Student: The target is 3-methyl-2-oxobutanoate hydroxymethyltransferase from Flavobacterium. Its site spans strands, helices and loops, with hydrophobic side chains and several lysines. The binder is a nanobody, and both chains are numbered sequentially, without an antibody scheme.

Target sequence: MKKSLFLLVSLFAISSSFSQENEVRKCIDDFFIAFHLKDTTQLKKMCHEEIIMCTVSTKNKGTKLKNDGFDVFLKSIASIPSNVIFLEKLLDYRIEIDGDLAHVWTPYEFFVNEKLSHQGVNSFTLIKEYDNLWKIVYIIDTRKMKSL

Starting nanobody: QVQLVESGGGSVQAGGSLRLSCAASGKLDSNYAVGWFRQAPGKEREGVAALVVDLQLTYYADSVKGRFTVSLDNAKNTVYLQMNSLKPEDTALYYCAADRGDDDDLLRPSDYEYWGQGTQVTVSA

A model of the two together, with the target as the first chain:
């Protein structure tokens, strides 16, 4: 009886931890599905209304932090012509969860019309809201052009 | 290192058209933006139009929207500015500029790294 109860508790704990990580990963995957479809309505739904988006880039011998603006991002996505196909390929997921807070680190490659444009890393911060849904509250990325 | 050379400037009467060319030496084949800027005597340099090369996003100043069109010829590594329905207020020295494009404000001159020498456009009444 005690050994059987311990086994059931261990299986439930493993399944619960795996389920949380899968939920966070699914949120990231669904964000990129919406991104690749240029579905700005879905992109907005997946993000917190106070989301902050930034880019870290190096220009003119210095590092620049650029606040991209989520509304500007959505307008840009909507403006991309239908014949331009882009793909952000995530190379890995490093996920850390503490209760209702998650962080996801995703190295990526970005392609336009099947041609590598740039690569970098995304850093996502997510929160789980009162409806038990994960929402993205912060995105910051690096961009590194293909070396030439 | 990208070098930019503008051409196609000249004199035209109001209502006329001109096409400016910006020939690039070096790579514009990745995440570059190309912007067109102008500077009239006694005024600051202002953004006119911009193109994000691989995503084909275009941006225009309100004063030229509907009249000017920016486009790219990949084979020639050349960006064009087609200027229609020209007005005397379009008279200026026109520059092309290039930057490795991750900048949301593509009409801001201070964000561009590489610059051409300029080509004069004069529109008479």
């Amino acid at each position: 009886m005690k050994k059987s109860l311990f086994l059931l508790v261990s299986l439930f704990a493993i399944s619960s931890s795996f389920s949380q990580e899968n939920e966070v990963r699914k949120c990231i995957d669904d964000f990129f599905i919406a991104f690749h479809l240029k579905d700005t309505t879905q992109l907005k739904k997946m993000c917190h209304e106070e989301i902050i988006m930034c880019t870290v880039s190096t220009k003119n011998k210095g590092t620049k932090l650029k606040n991209d603006g989520f509304d500007v991002f959505l307008k840009s996505i909507a403006s991309i012509p239908s014949n331009v196909i882009f793909l952000e390929k995530l190379l890995d997921y490093r996920i850390e969860i503490d209760g209702d807070l998650a962080h996801v680190w995703t190295p990526y490659e970005f392609f336009v019309n099947e041609k590598l444009s740039h690569q970098g890393v995304n850093s996502f911060t997510l929160i789980k809201e009162y409806d038990n849904l994960w929402k993205i509250v912060y995105i910051i990325d690096t961009r590194k052009m293909k070396s030439l | 290192q990208v070098q930019l050379v503008e051409s196609g400037g000249g004199s035209v009467q109001a209502g006329g058209s001109l096409r400016l060319s910006c020939a690039a030496s070096g790579k514009l084949d990745s995440n570059y933006a190309v912007g067109w800027f102008r500077q009239a005597p006694g005024k600051e340099r202002e953004g006119v139009a911009a193109l994000v090369v691989d995503l084909q996003l275009t941006y225009y100043a309100d004063s030229v929207k509907g009249r000017f069109t920016v486009s790219l010829d990949n084979a020639k590594n050349t960006v064009y500015l087609q200027m229609n329905s020209l007005k005397p207020e379009d008279t200026a020295l026109y520059y092309c500029a290039a930057d490795r494009g991750d900048d949301d404000d593509l009409l801001r001159p201070s964000d561009y790294e590489y610059w051409g020498q300029g080509t004069q456009v004069t529109v008479s009444a």

How should I read the comparisons?

Tutor: Every structure and binding outcome here is computed, and none comes from an experiment. Each variant is built on the best design so far, the current lead, and compared with it.

Student: What does D103I in CDR3 do?

Tutor: Predicted binding is about unchanged. Binder D103 has a salt bridge, a backbone hydrogen bond and packing with target K66, which isoleucine only grazes. That charge pair seems dispensable, but the starting design remains the current lead.

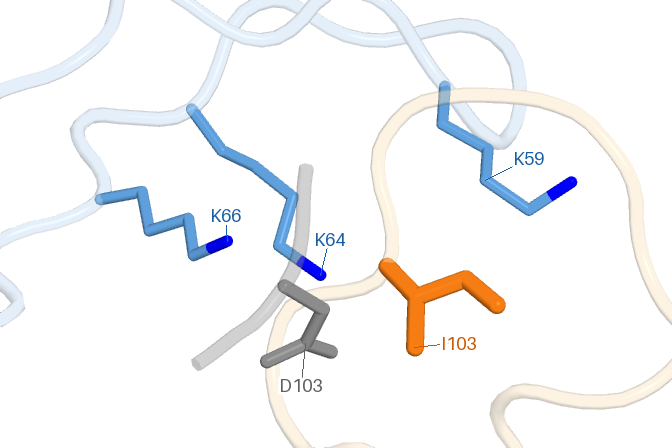
D103I near target K59, K64 and K66, with the old side chain gray, the new one orange and target residues blue. These views use one predicted model apiece and draw its polar contacts as dashes; some don't hold up in repeat predictions, and the text doesn't count them.

Student: And Y59P/D102I/D104N, across CDR2 and CDR3?

Tutor: That is a large predicted loss. In the current lead, Y59 hydrogen-bonds to target S76, D102 rests against target R143, and D104 lies near the like-charged target D68. The variant cannot be placed reliably. Proline may distort the backbone, but no replacement can be blamed separately.

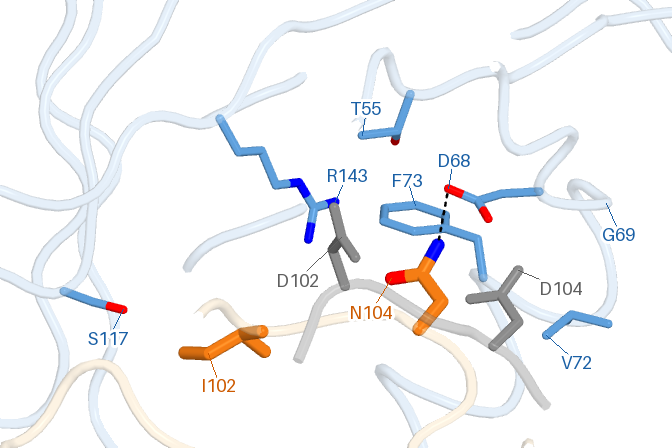
D102I/D104N with target residues including D68, V72, F73 and R143.

Student: How does K27Y/S30N/D111T fare?

Tutor: It comes out about level and is not kept. In CDR1, position 27 has no stable target contact either way, and position 30 makes only glancing ones. In CDR3, T111 gives up the salt bridge to target K64, while elsewhere binder L55 gains packing against target I80. These changes may be minor or may cancel.

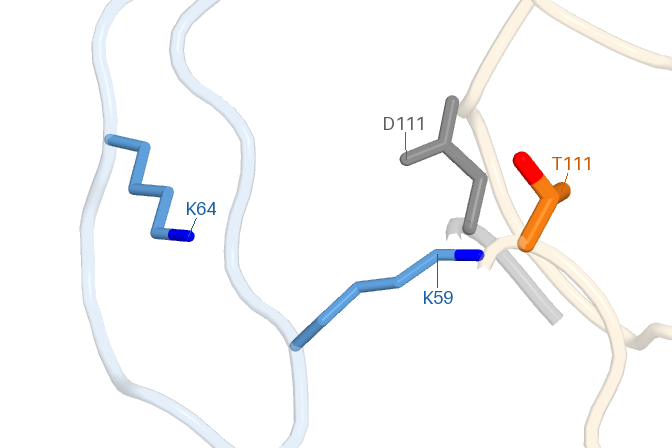
D111T beside target K59 and K64.

Student: What about D102E?

Tutor: No real change is predicted. The longer acid lies against target R143 as aspartate does, so the extra reach appears to add nothing.

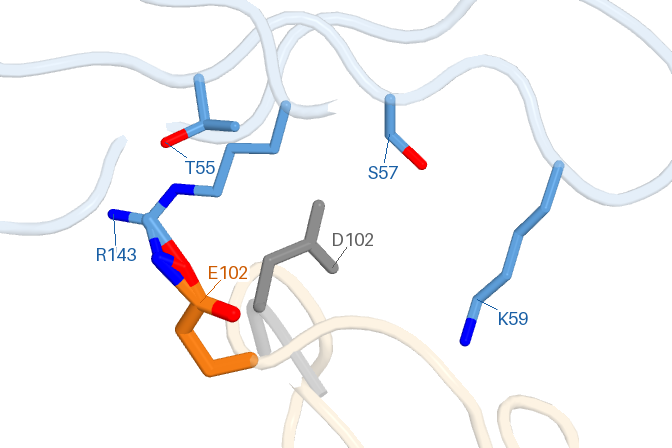
D102E with target T55, S57, K59 and R143.

Student: And the same exchange nearby, D99E?

Tutor: It is expected neither to help nor to hurt. Either acid forms a salt bridge from CDR3 to target K59, whose flexible side chain can probably accommodate both lengths.

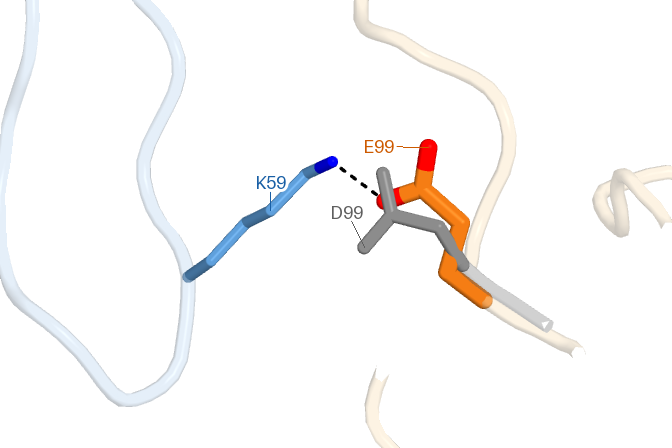
D99E beside target K59.

Student: What comes of G101S/D102T?

Tutor: The prediction is essentially a tie, so the starting design stays. Binder S101 adds a hydrogen bond to target K59, and position 102 shifts its packing from target R143 to H118. An added hydrogen bond need not bring a net benefit.

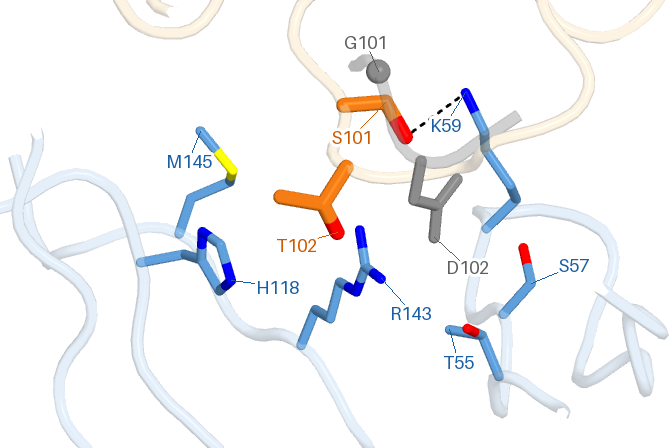
G101S/D102T with target residues including K59, H118 and R143.

Student: How about D103F?

Tutor: This is expected to hurt badly. The aspartate's contacts with target K66 give way to a complex with no dependable arrangement. Since isoleucine drops the same salt bridge harmlessly, the bulky ring is a likelier cause than the missing charge.

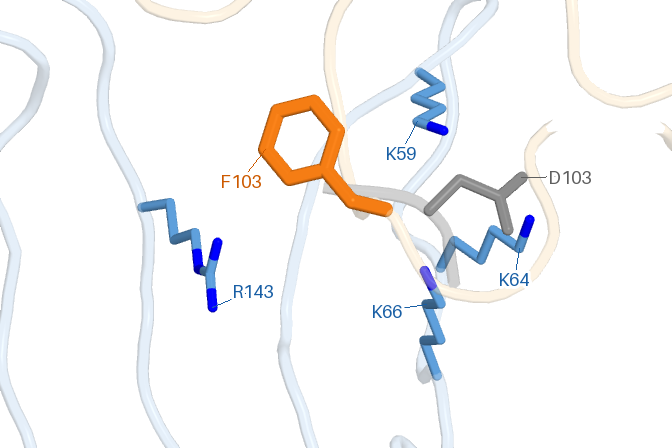
D103F laid onto the earlier design's pose, with target K59, K64, K66 and R143.

Student: What happens with L55W in CDR2?

Tutor: A large predicted loss follows. Binder L55 nestles against target F86, F110 and V112, a hydrophobic patch on the strands. With tryptophan, no convincing binding mode emerges, which suggests it is too big for the space.

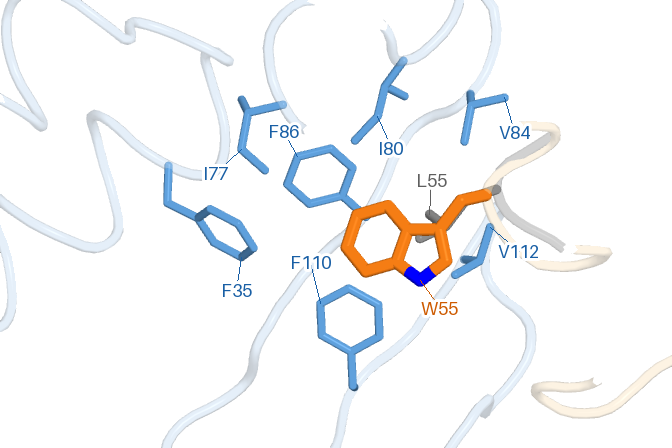
L55W among target residues including I80, F86, F110 and V112.

Student: What does R100Y/D102T/D103Q do in CDR3?

Tutor: It gives a predicted gain and becomes the current lead. Binder R100 only skims target K59 and K146, whereas Y100 packs against target M145. T102 retains contact with target R143, and Q103 merely brushes target K66 and D68. Binder E113 also gains a hydrogen bond to target N60. Trading a positive charge near lysines for a ring beside methionine is plausibly favorable, though this variant does not isolate that effect.

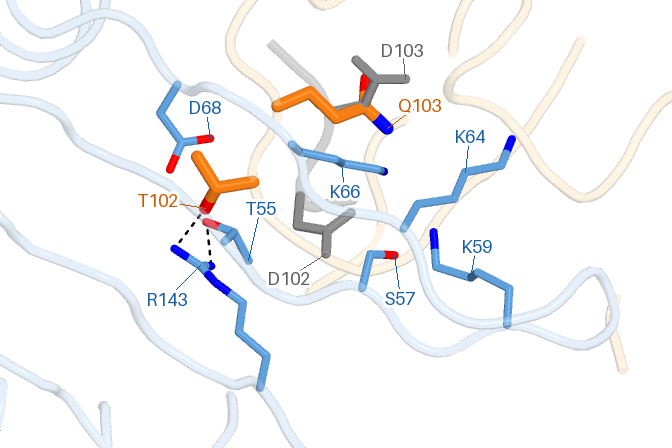
D102T/D103Q with target residues including K66, D68 and R143.

Student: And L57N in CDR2?

Tutor: It is expected to help, and it is carried forward. Leucine contacts target S76, S79 and I80, and asparagine keeps S79 and I80 as the nanobody shifts. Binder T58 gains a backbone hydrogen bond to target S79, and Y100 packs against target K144 and bonds to its backbone, while binder Y59 loses its bond to S76. The benefit may come from this repositioning.

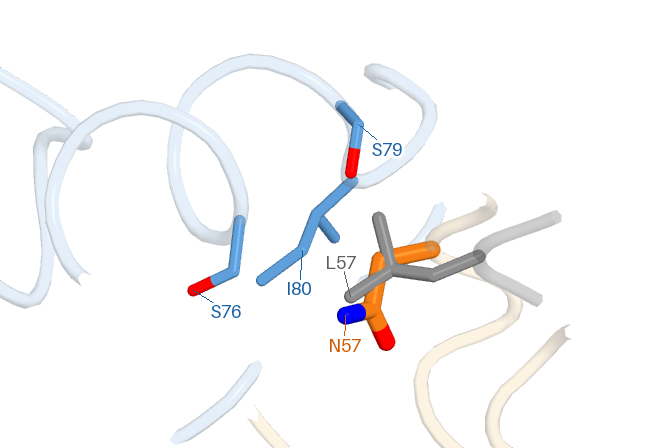
L57N beside target S76, S79 and I80.

Student: How does S30D/D104E/S110T compare?

Tutor: The predicted loss is large, so the current lead stands. Binder D30 trades packing on target S117 for salt bridges to K115 and K146. However, D104 by now packs against target F73 and hydrogen-bonds to S76, and glutamate loses both while staying near the negative D68. Binder T110 loses serine's hydrogen bonds to target K64. Binder Y100 also loses its bonds to target K59 and K144, and N31 its contact with target H118. The new salt bridges apparently cannot compensate.

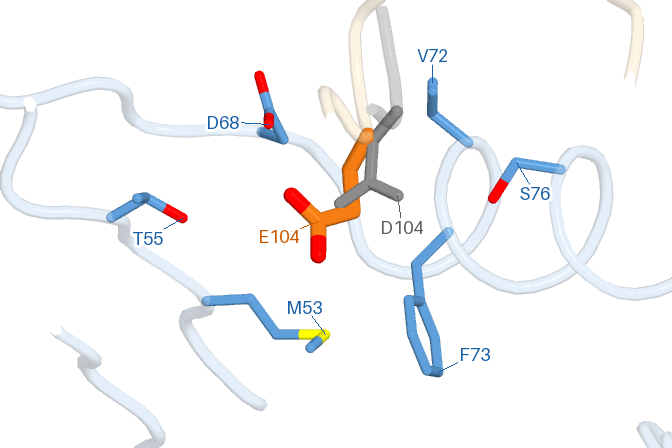
D104E with target residues including D68, V72, F73 and S76.

Student: What about Y59S in CDR2?

Tutor: That brings a predicted gain and joins the current lead. Neither side chain has a lasting target contact at this stage, so direct contacts do not explain it. Binder N57 gains a hydrogen bond to target S76, and binder D104 packs against that serine too. Perhaps removing the ring lets them settle closer.

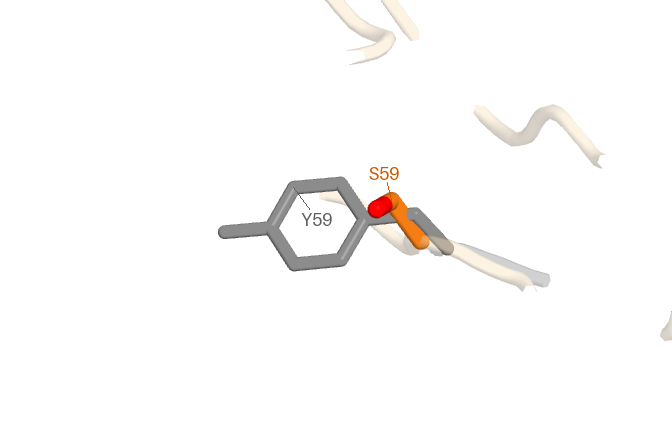
Y59S, with no target residue near enough to be drawn.

Student: What does L55W do on this background?

Tutor: Again, it is expected to hurt greatly. Leucine still sits against target F86, F110 and V112, and the tryptophan variant has no trustworthy placement. The repeat strengthens the case for a size limit.

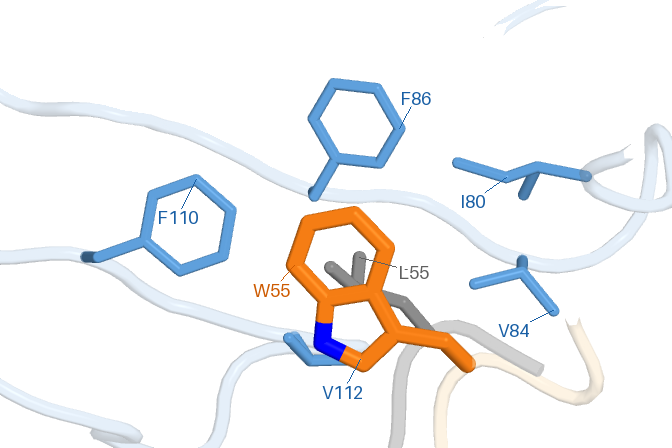
L55W with target I80, V84, F86, F110 and V112.

Student: And S30N/Y100F?

Tutor: The pair is expected to help, and both are kept. Binder N30 lies against target S117 as serine does. Lacking the hydroxyl, F100 loses hydrogen bonds to the backbone of target S117 and M145, but keeps its backbone bond to K59 and packs against H118 as well as K144 and M145. Elsewhere, binder D105 no longer sits close to the like-charged target D68, and binder S110 loses a hydrogen bond to target K64. Better ring packing or less repulsion could contribute.

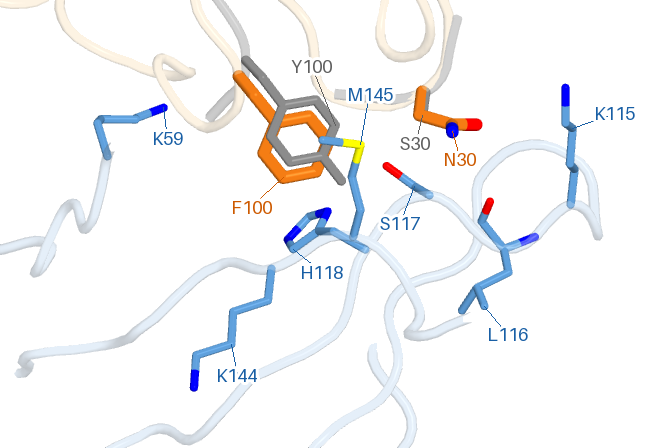
S30N/Y100F with target residues including S117, H118, K144 and M145.

Student: What is the result of N31H/D54L/D111Q, one replacement in each CDR?

Tutor: It is a large predicted loss and is set aside. The nanobody shifts, with position 31 moving from target H118 to R143. Binder L54 packs more widely, against target F110, V112 and H118, but loses the hydrogen bond to S117. Q111 gives up the salt bridge to target K64 and packing on K66, and binder F100 loses its bond to target K59 and contact with H118. Added hydrophobic contact seems not to make up for the disruption.

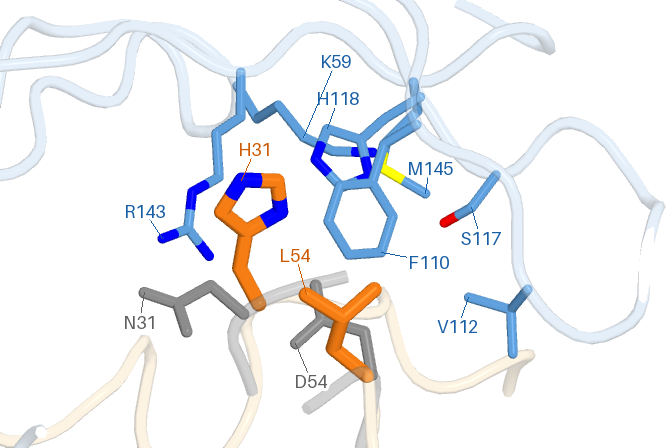
N31H/D54L, with the old binder laid onto the new pose, near target F110, V112, S117, H118 and R143.

Student: What about D54N alone?

Tutor: Predicted binding holds steady, and D54 stays. Asparagine preserves both the packing on target V112 and the hydrogen bond to S117, so the charge appears unnecessary.

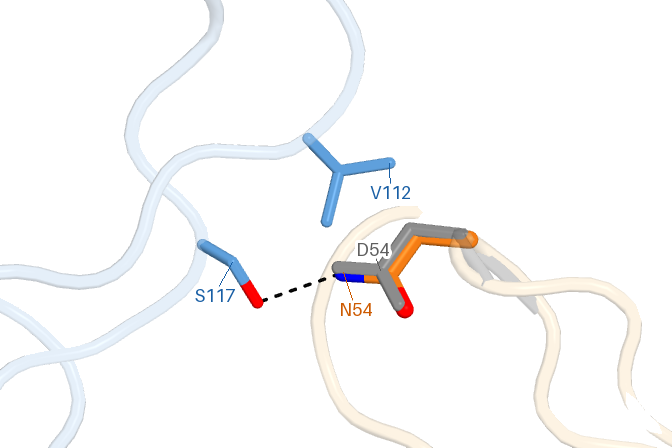
D54N beside target V112 and S117.

Student: How does F100Y/G101S/R108D in CDR3 turn out?

Tutor: A predicted gain makes it the current lead. Binder R108 pairs with target D68 and bonds to the backbone of N67, whereas D108 forms a salt bridge with target K66. Y100 keeps target K59 and M145 but loses packing on H118 and K144, and S101 loses glycine's backbone bond to target R143. Binder T102 gains a hydrogen bond and packing with target S57, and D99 packs against target K59, while binder N31 and N57 shed some packing. Another acid may suit this lysine-rich surface, but the credit belongs to the whole set.

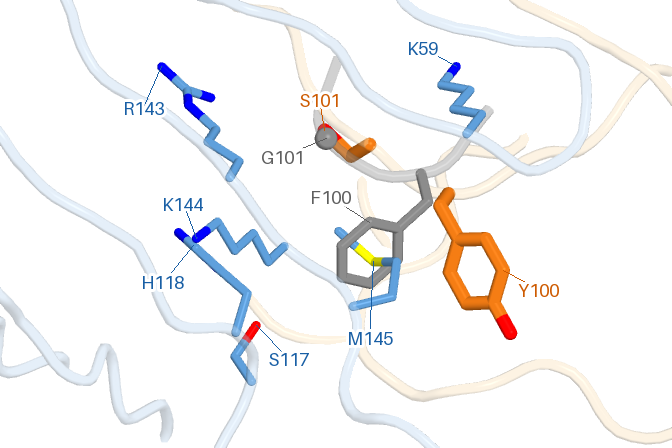
F100Y/G101S with target residues including K59, H118, R143 and M145.

Student: Which design is best overall?

Tutor: That one, with a large predicted gain over the start. It carries S30N/L57N/Y59S/R100Y/G101S/D102T/D103Q/R108D, and its interface is modelled with confidence.

Final sequence: QVQLVESGGGSVQAGGSLRLSCAASGKLDNNYAVGWFRQAPGKEREGVAALVVDLQNTSYADSVKGRFTVSLDNAKNTVYLQMNSLKPEDTALYYCAADYSTQDDLLDPSDYEYWGQGTQVTVSA

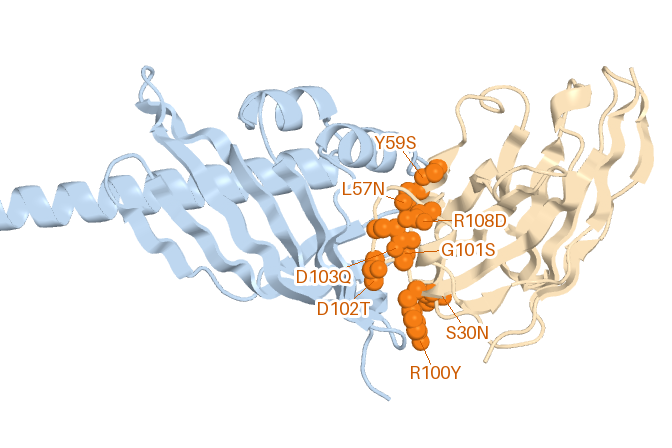
The whole final complex, with the target pale blue, the binder pale orange and side chains that differ from the start as orange spheres.

Student: So what does this target want from a binder?

Tutor: In CDR2, the predictions favor leucine at 55, against target I80, F86, F110 and V112, with polar neighbors. Aspartate or asparagine at 54 bonds to target S117, Q56 lies against target P81 and V84, and N57 and the T58 backbone bond to the target helix at S76 and S79. Serine is preferred to tyrosine at binder position 59.

In CDR3, the favored designs have an aromatic ring at 100 against target M145. Tyrosine and phenylalanine both appear in gains, always alongside other replacements. T102 bonds to target S57, acids at 99, 108 and 111 meet target K59, K64 and K66, and binder S110 bonds to K64. D104 packs against target V72 and F73 and pairs with R143. Not every salt bridge is needed, as D103I shows.

The predictions argue against tryptophan at binder position 55 and phenylalanine at 103. They also suggest caution with proline at 59, leucine at 54 and replacing D104, although those losses come only from combined replacements.